Client: The target is a dinitrogenase iron-molybdenum cofactor biosynthesis domain-containing protein.

Target sequence: MAKKIIIPVENQNGLEAKLAGHFGRAPYFAVIEMEENGELVSLKTVANFDEHFGGRGHAHDNILSEKPDIIIVYGMGPRGLASMAEAGVLVLKAQGNTVQEVLAAFRENKLEVIAEGCDHGHHCH

Starting nanobody, numbered sequentially: QVQLVESGGALVQPGGSLRLSCAASGFTVSRAWIRWYRQAPGKEREWVAGMNIVTGSPSYEDSVKGRFTISRDDARNTVYLQMNSLKPEDTAVYYCNVAFARSYWGQGTQVTVSS

In silico complex, binder last:
Amino acid sequence: MAKKIIIPVENQNGLEAKLAGHFGRAPYFAVIEMEENGELVSLKTVANFDEHFGGRGHAHDNILSEKPDIIIVYGMGPRGLASMAEAGVLVLKAQGNTVQEVLAAFRENKLEVIAEGCDHGHHCH
Amino acid sequence: QVQLVESGGALVQPGGSLRLSCAASGFTVSRAWIRWYRQAPGKEREWVAGMNIVTGSPSYEDSVKGRFTISRDDARNTVYLQMNSLKPEDTAVYYCNVAFARSYWGQGTQVTVSS
């Protein structure tokens, strides 16, 4: 069964699109479906609805309507992380500059979880 | 409530084998990103192995490739790390890490490789 991955991007260049620096202010999102064999079933780009209706800081709510399993970003604020956790969405820290590079790192298990809780080797406190 | 309980750590001789287990409750391991980390005394915690959440494909730190195998038993909701050809440099506390919206850690299990 395919998993849905969402990556905030600066443009509509598919796999070559550069990641946006901030999830909530990204002009676009790449919406990717990946099969269990690692192949991409689909890749589409959607505009950030939040900038159209002035709902600043609510991009994460709008993107949750796409029902993602995973979001890959350089960073996300605490309210966004809480919303993703409530929705059961895994948030990973991006490595790489383009969608293609980030997906390669993802396939190699190189990406780290962006977690609200501290666990820098101190998980036991 | 999410809980992870590692077990299987022991004192073994160089060249020996050991299987670590990470029993999970409060979530389903098949829906989570599963990893093993280790931390030797005086060193930073390092990633050892992981299973891709989408493909299930394992990946390993270079120093353990060919010796360690990560696996998952969905019926028992348990993650494993099979460790073969153990070396003194594998001595560490081993931690199970799973992520399902949030990251969860076990308390660790001690592996000591010494003659």

Consultant: The structures and binding effects, however plausible, are computed rather than measured.

Client: The first design is S103F, in the binder's CDR3. The serine rests against the target's V113. What happens?

Consultant: It is predicted to bind far worse. No reliable pose emerges, so I can only infer that the ring is too bulky here.

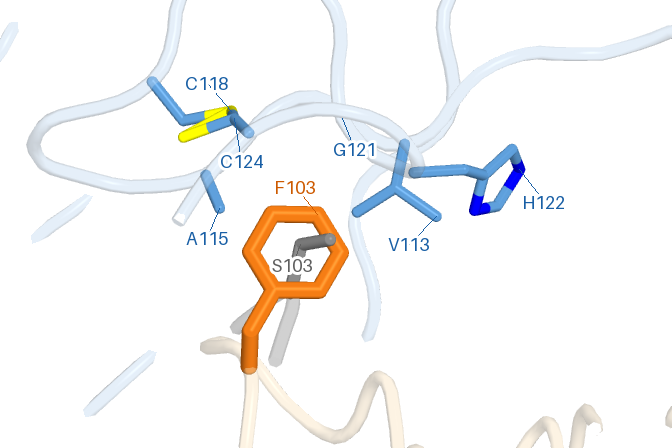
S103F near target V113 and A115, with the old side chain gray, the new one orange and target residues blue. Only one of the repeated predictions is pictured each time, with dashes for its possible hydrogen bonds; only those that persist from model to model count as bonds in the text.

Client: What about V54L in CDR2? The valine nestles among the target's K3, M34 and F106.

Consultant: The modelled interaction gets much weaker, and the binder's placement becomes uncertain. Leucine is also hydrophobic, so its length or branching may be the problem.

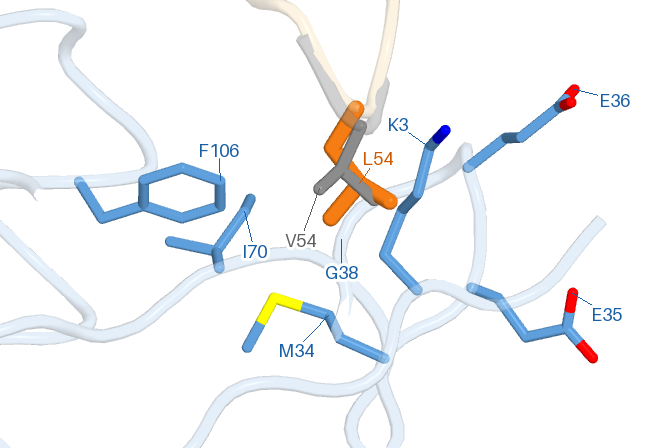
V54L with target K3, M34 and F106.

Client: And A99Y in CDR3, where alanine just grazes the target's L90 and V113?

Consultant: Predicted binding is worse, with no dependable pose. The space beside those residues may be too small for tyrosine.

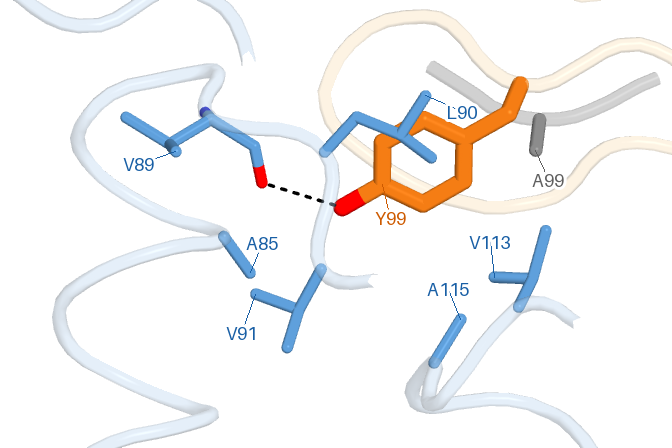
A99Y beside target L90 and V113.

Client: I53P replaces a CDR2 isoleucine that leans on the target's F106.

Consultant: That design is predicted to bind much worse. Its contacts are unresolved, but proline shortens the hydrophobic reach and constrains the backbone, and either could hurt.

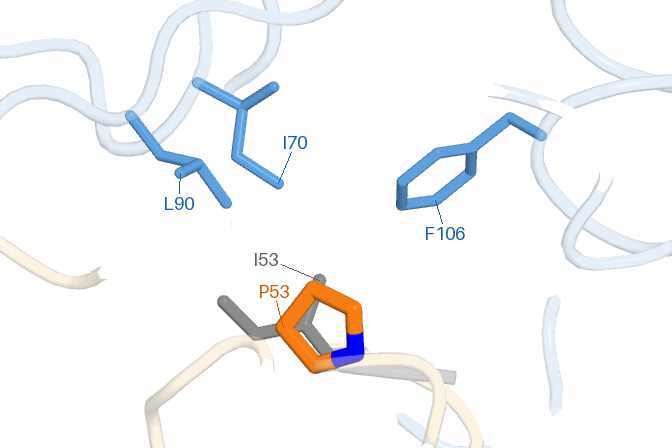
I53P with target I70, L90 and F106.

Client: What does N52D do? This CDR2 asparagine lies against the target's F106 and hydrogen-bonds to its backbone and to N109.

Consultant: It greatly weakens the modelled interaction, leaving no trustworthy pose. Aspartate has a similar shape, but its charged side chain cannot donate a hydrogen bond, which probably matters here.

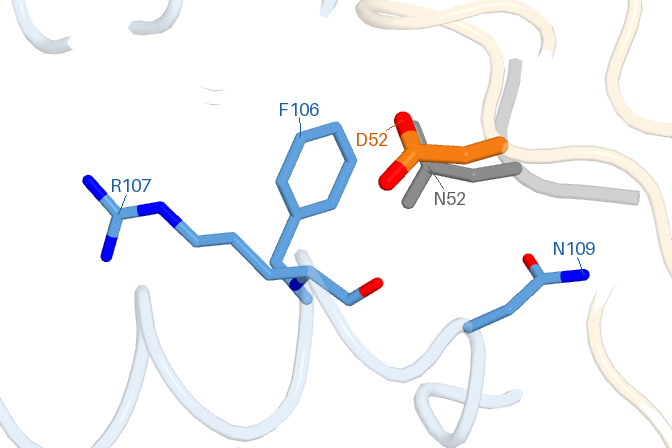
N52D with target F106, R107 and N109.

Client: And N52G, at that same contact with the target's F106 and N109?

Consultant: This too is predicted to bind far worse, without a settled pose. Glycine adds no charge, so the two edits together suggest that the amide itself is needed.

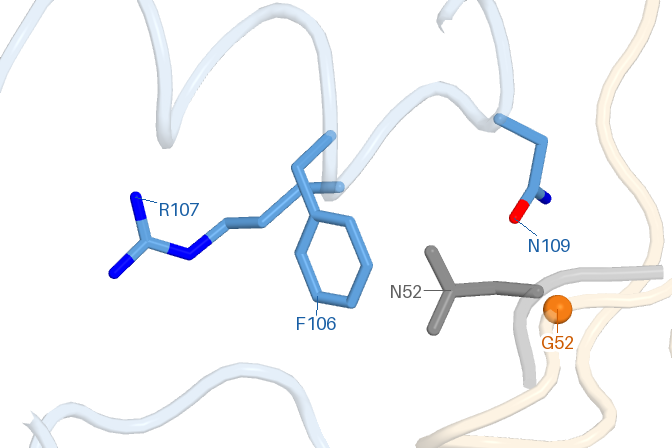
N52G beside target F106, R107 and N109.

Client: V54N puts an amide where valine meets the target's K3, M34 and F106.

Consultant: The modelled interaction is much weaker, and the arrangement is unclear. A polar group probably gains little among these largely hydrophobic neighbours.

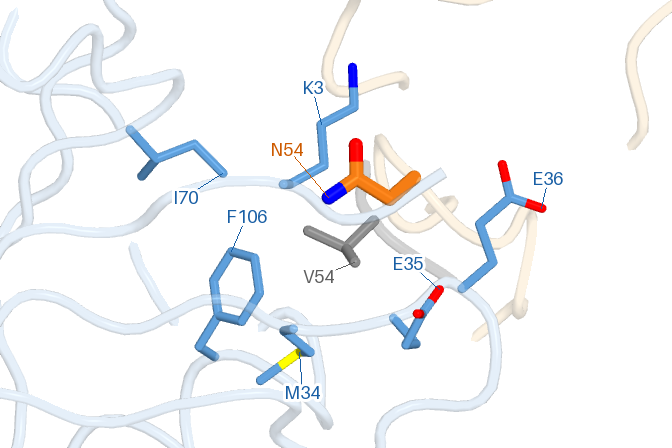
V54N laid onto the parent sequence's pose, with target K3, M34 and F106.

Client: How about G50Y in CDR2? The glycine's backbone hydrogen-bonds to the target's N109.

Consultant: It is predicted to bind worse. The pose is too uncertain to read, though a large ring could obstruct that close backbone approach.

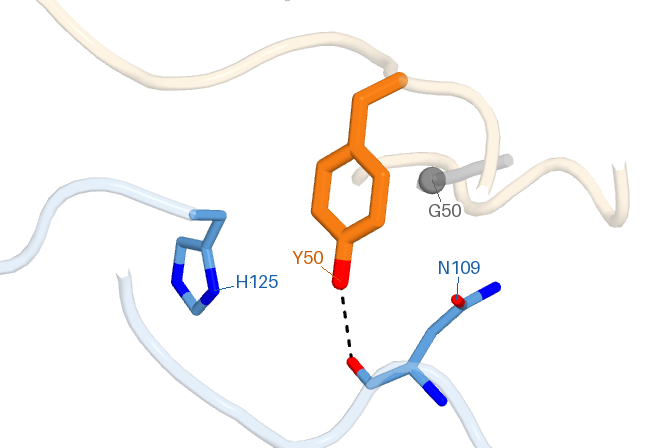
G50Y with target N109 and H125.

Client: A101G changes a CDR3 alanine that sits against the target's A85 and G88.

Consultant: The modelled interaction gets stronger, so this becomes the parent sequence. Glycine lightly touches the target's A85, G88, V89 and L90. Losing the methyl may free the loop to settle along this surface.

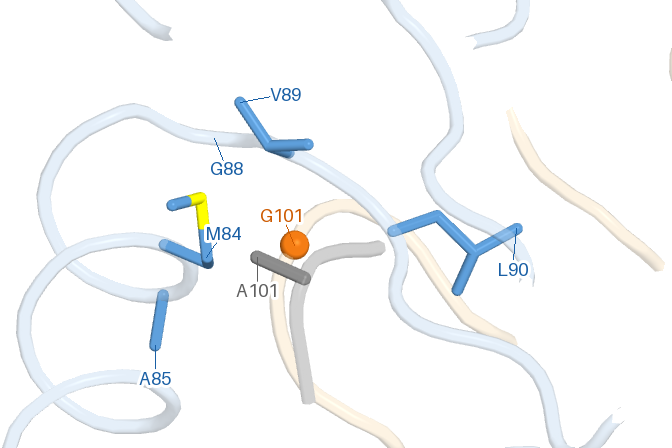
A101G with target A85, G88, V89 and L90.

Client: What about F100T next door? The phenylalanine has no consistent target contact.

Consultant: It is predicted to bind better, and the edit joins the parent sequence. T100 forms backbone-to-backbone hydrogen bonds with the target's V89 and L90. The binder's R102 also bonds to the backbone of target A85, and N52 gains packing on target F106. Threonine favors extended backbones, which may help CDR3 pair with the target.

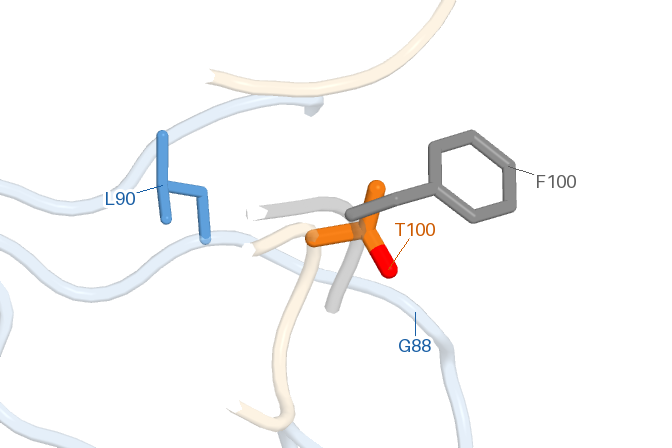
F100T beside target G88 and L90.

Client: How does I53P fare in this parent sequence, where isoleucine contacts the target's I70, L90 and F106?

Consultant: Predicted binding gets worse. Proline keeps target L90 and F106 and gains a backbone hydrogen bond to K3, while the binder's R35 settles against target V113. But the contact with target I70 disappears, suggesting that isoleucine's reach is worth more than these gains.

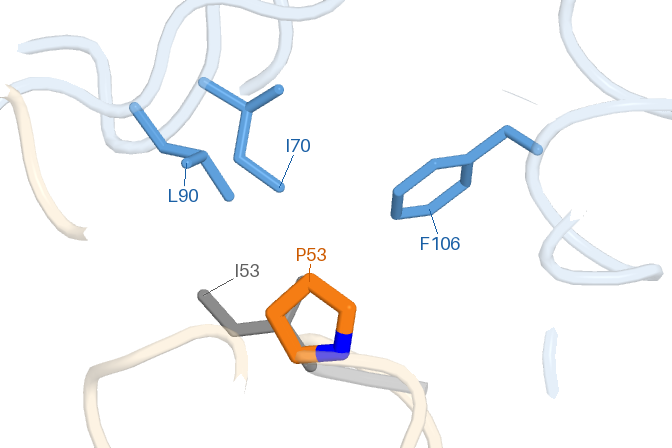
I53P against target I70, L90 and F106.

Client: V54F brings a ring to the valine's site among the target's K3, M34 and F106.

Consultant: The design is predicted to bind far worse and finds no convincing pose. As with leucine, the likely trouble is excess size.

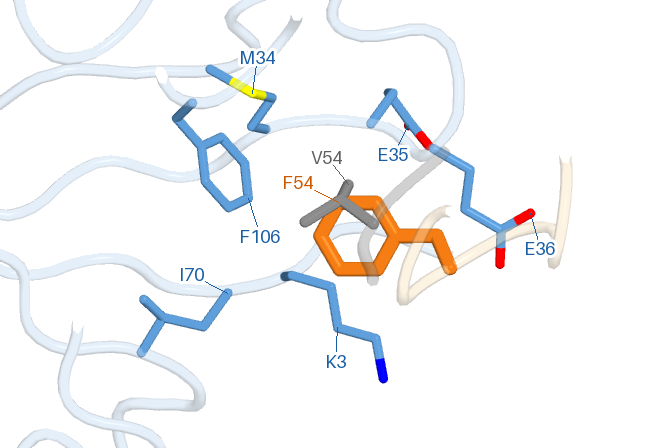
V54F with target K3, M34 and F106.

Client: And R35G in CDR1? In the current parent sequence, arginine only brushes the target's L111 and V113.

Consultant: The modelled interaction weakens sharply. Glycine makes no lasting contact, and the binder's R102 loses its bond to target A85. Those light contacts hardly explain so large a drop. However, R35 forms a salt bridge with target E112 in the starting design, so its charge may matter.

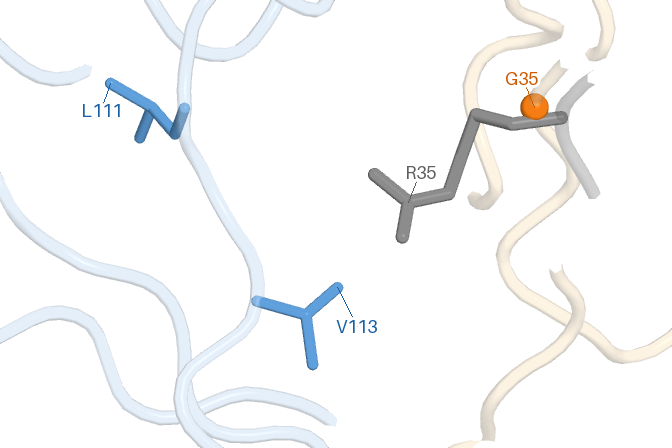
R35G near target L111 and V113.

Client: G101P alters the glycine that skims the target's M84, A85, G88 to L90, A115 and E116.

Consultant: That is predicted to bind worse. Proline presses more firmly on target A85 and G88 to L90, but the binder's R102 loses its bond to A85. With glycine ahead of both alanine and proline, backbone freedom or minimal bulk seems more valuable than packing here.

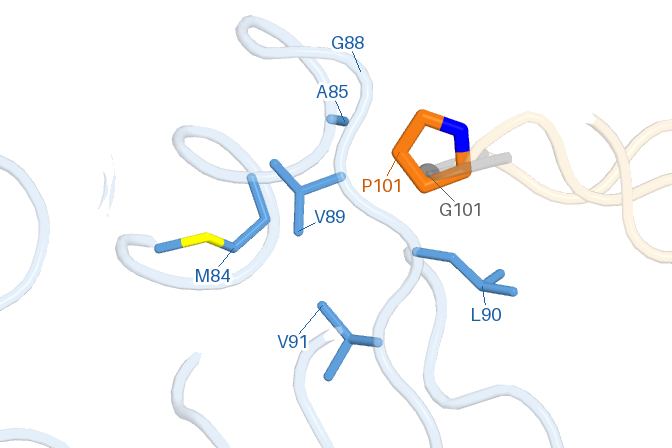
G101P with target A85, G88, V89 and L90.

Client: What about V54S, a smaller residue facing the target's K3, M34 and F106?

Consultant: Predicted binding is much worse. Serine keeps target K3 and F106 but loses M34. The binder's R31 comes near target K3, pairing like charges, and R102 loses its bond to target A85. Taken together, the edits at 54 suggest a site that needs both valine's size and its hydrophobicity.

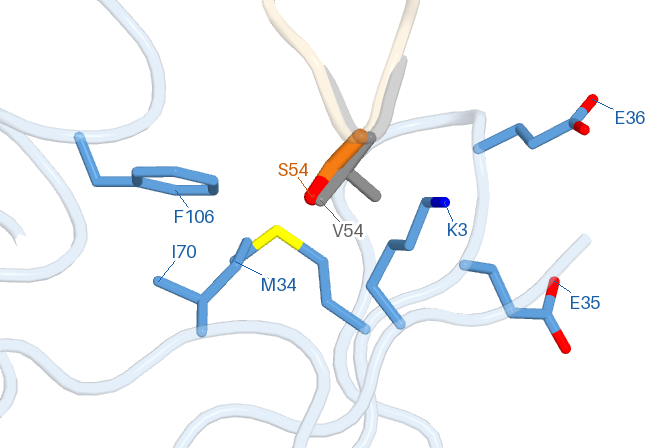
V54S with target K3, M34 and F106.

Client: S59R replaces a CDR2 serine that touches and hydrogen-bonds to the target's N109.

Consultant: The modelled interaction gets weaker. Arginine lies against target E108 and N109 without forming a salt bridge or keeping the hydrogen bond, and the bond from binder R102 to target A85 goes too. A short hydroxyl appears better placed for N109.

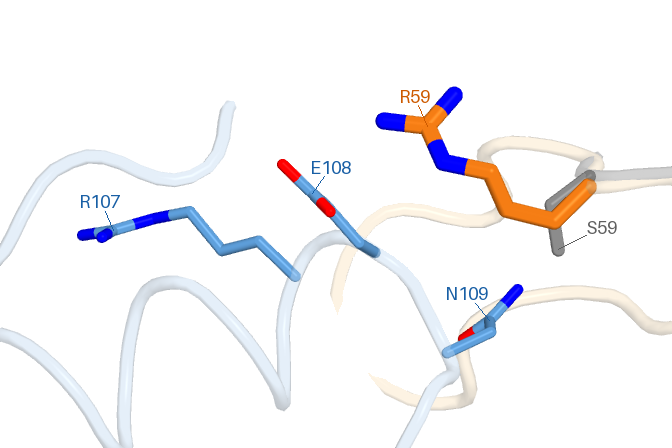
S59R with target R107, E108 and N109.

Client: And W33N in CDR1? The tryptophan spreads across the target's L90, L92, F106 and N109.

Consultant: This design is predicted to bind better and becomes the parent sequence. Asparagine keeps only target L90, while the binder's R35 gains a hydrogen bond to the backbone of target L111. Removing the large ring may give R35 room, outweighing the lost packing.

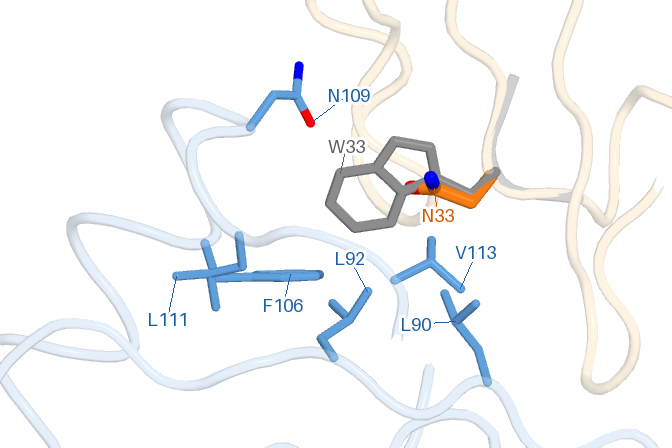
W33N with target L90, L92, F106 and N109.

Client: R31G, also in CDR1, removes an arginine with no stable target contact.

Consultant: The modelled interaction strengthens, and the edit is carried forward. Glycine just reaches the target's K3, and the binder's framework Y37 gains packing against target E112. Removing a positive charge near K3 may ease repulsion, though the contacts don't establish that.

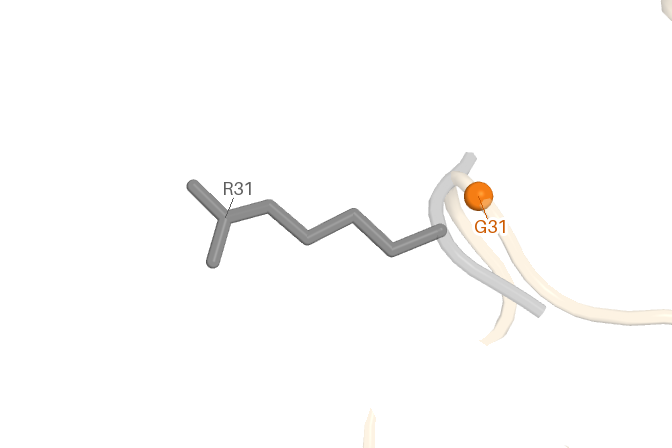
R31G, with no target residue close enough to be drawn.

Client: What about S103G? The serine now makes only glancing contact with the target's V113 and A115.

Consultant: It is predicted to bind far worse. Glycine has no persistent contact, but so small a loss doesn't explain the drop. Since phenylalanine also did badly, serine may suit both the available space and the loop's shape.

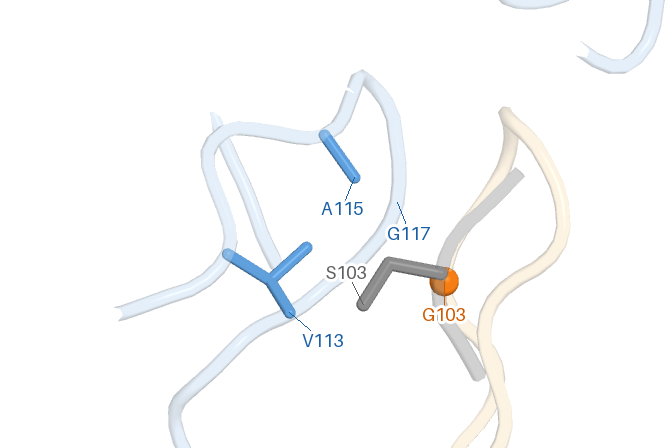
S103G near target V113, A115 and G117.

Client: Which design is best overall?

Consultant: The one carrying R31G, W33N, F100T and A101G. It has a confidently modelled interface and is predicted to bind far better than the start.

Its sequence: QVQLVESGGALVQPGGSLRLSCAASGFTVSGANIRWYRQAPGKEREWVAGMNIVTGSPSYEDSVKGRFTISRDDARNTVYLQMNSLKPEDTAVYYCNVATGRSYWGQGTQVTVSS

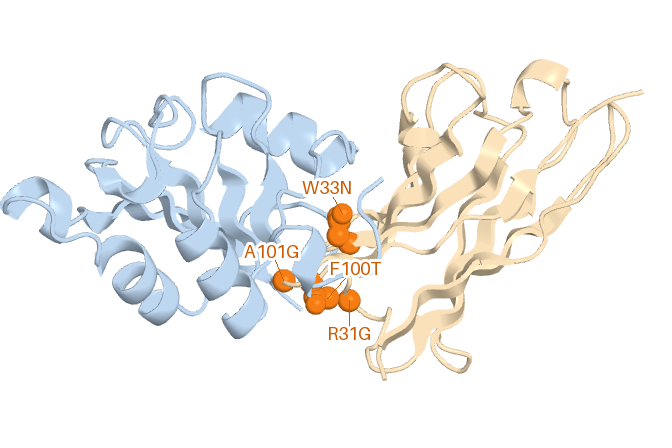
The final complex, with the target pale blue, the binder pale orange and the changed side chains as orange spheres.

Client: So what does this target want from a binder?

Consultant: The predictions favor keeping CDR2 intact. The binder's I53 covers target I70, L90 and F106, while V54 supplies a compact hydrophobic group against target K3, M34 and F106. Binder G50, N52, S57 and S59 hydrogen-bond to target N109, with an amide preferred at 52 and a short hydroxyl at 59. The binder's R35 bonds to the backbone of target N109 and L111 and forms a salt bridge with E112, which binder Y37 also contacts.

Elsewhere in the binder, they favor modest side chains: glycine at 31, asparagine at 33, alanine at 99, threonine at 100 for backbone pairing with target L90, glycine at 101 and serine at 103. They argue against aromatic rings at 50, 54, 99 and 103, proline at 53 or 101, polar residues at 54, and charge at 52 or 59. Smaller is not always favored, though, since glycine at 35, 52 or 103 greatly weakens predicted binding.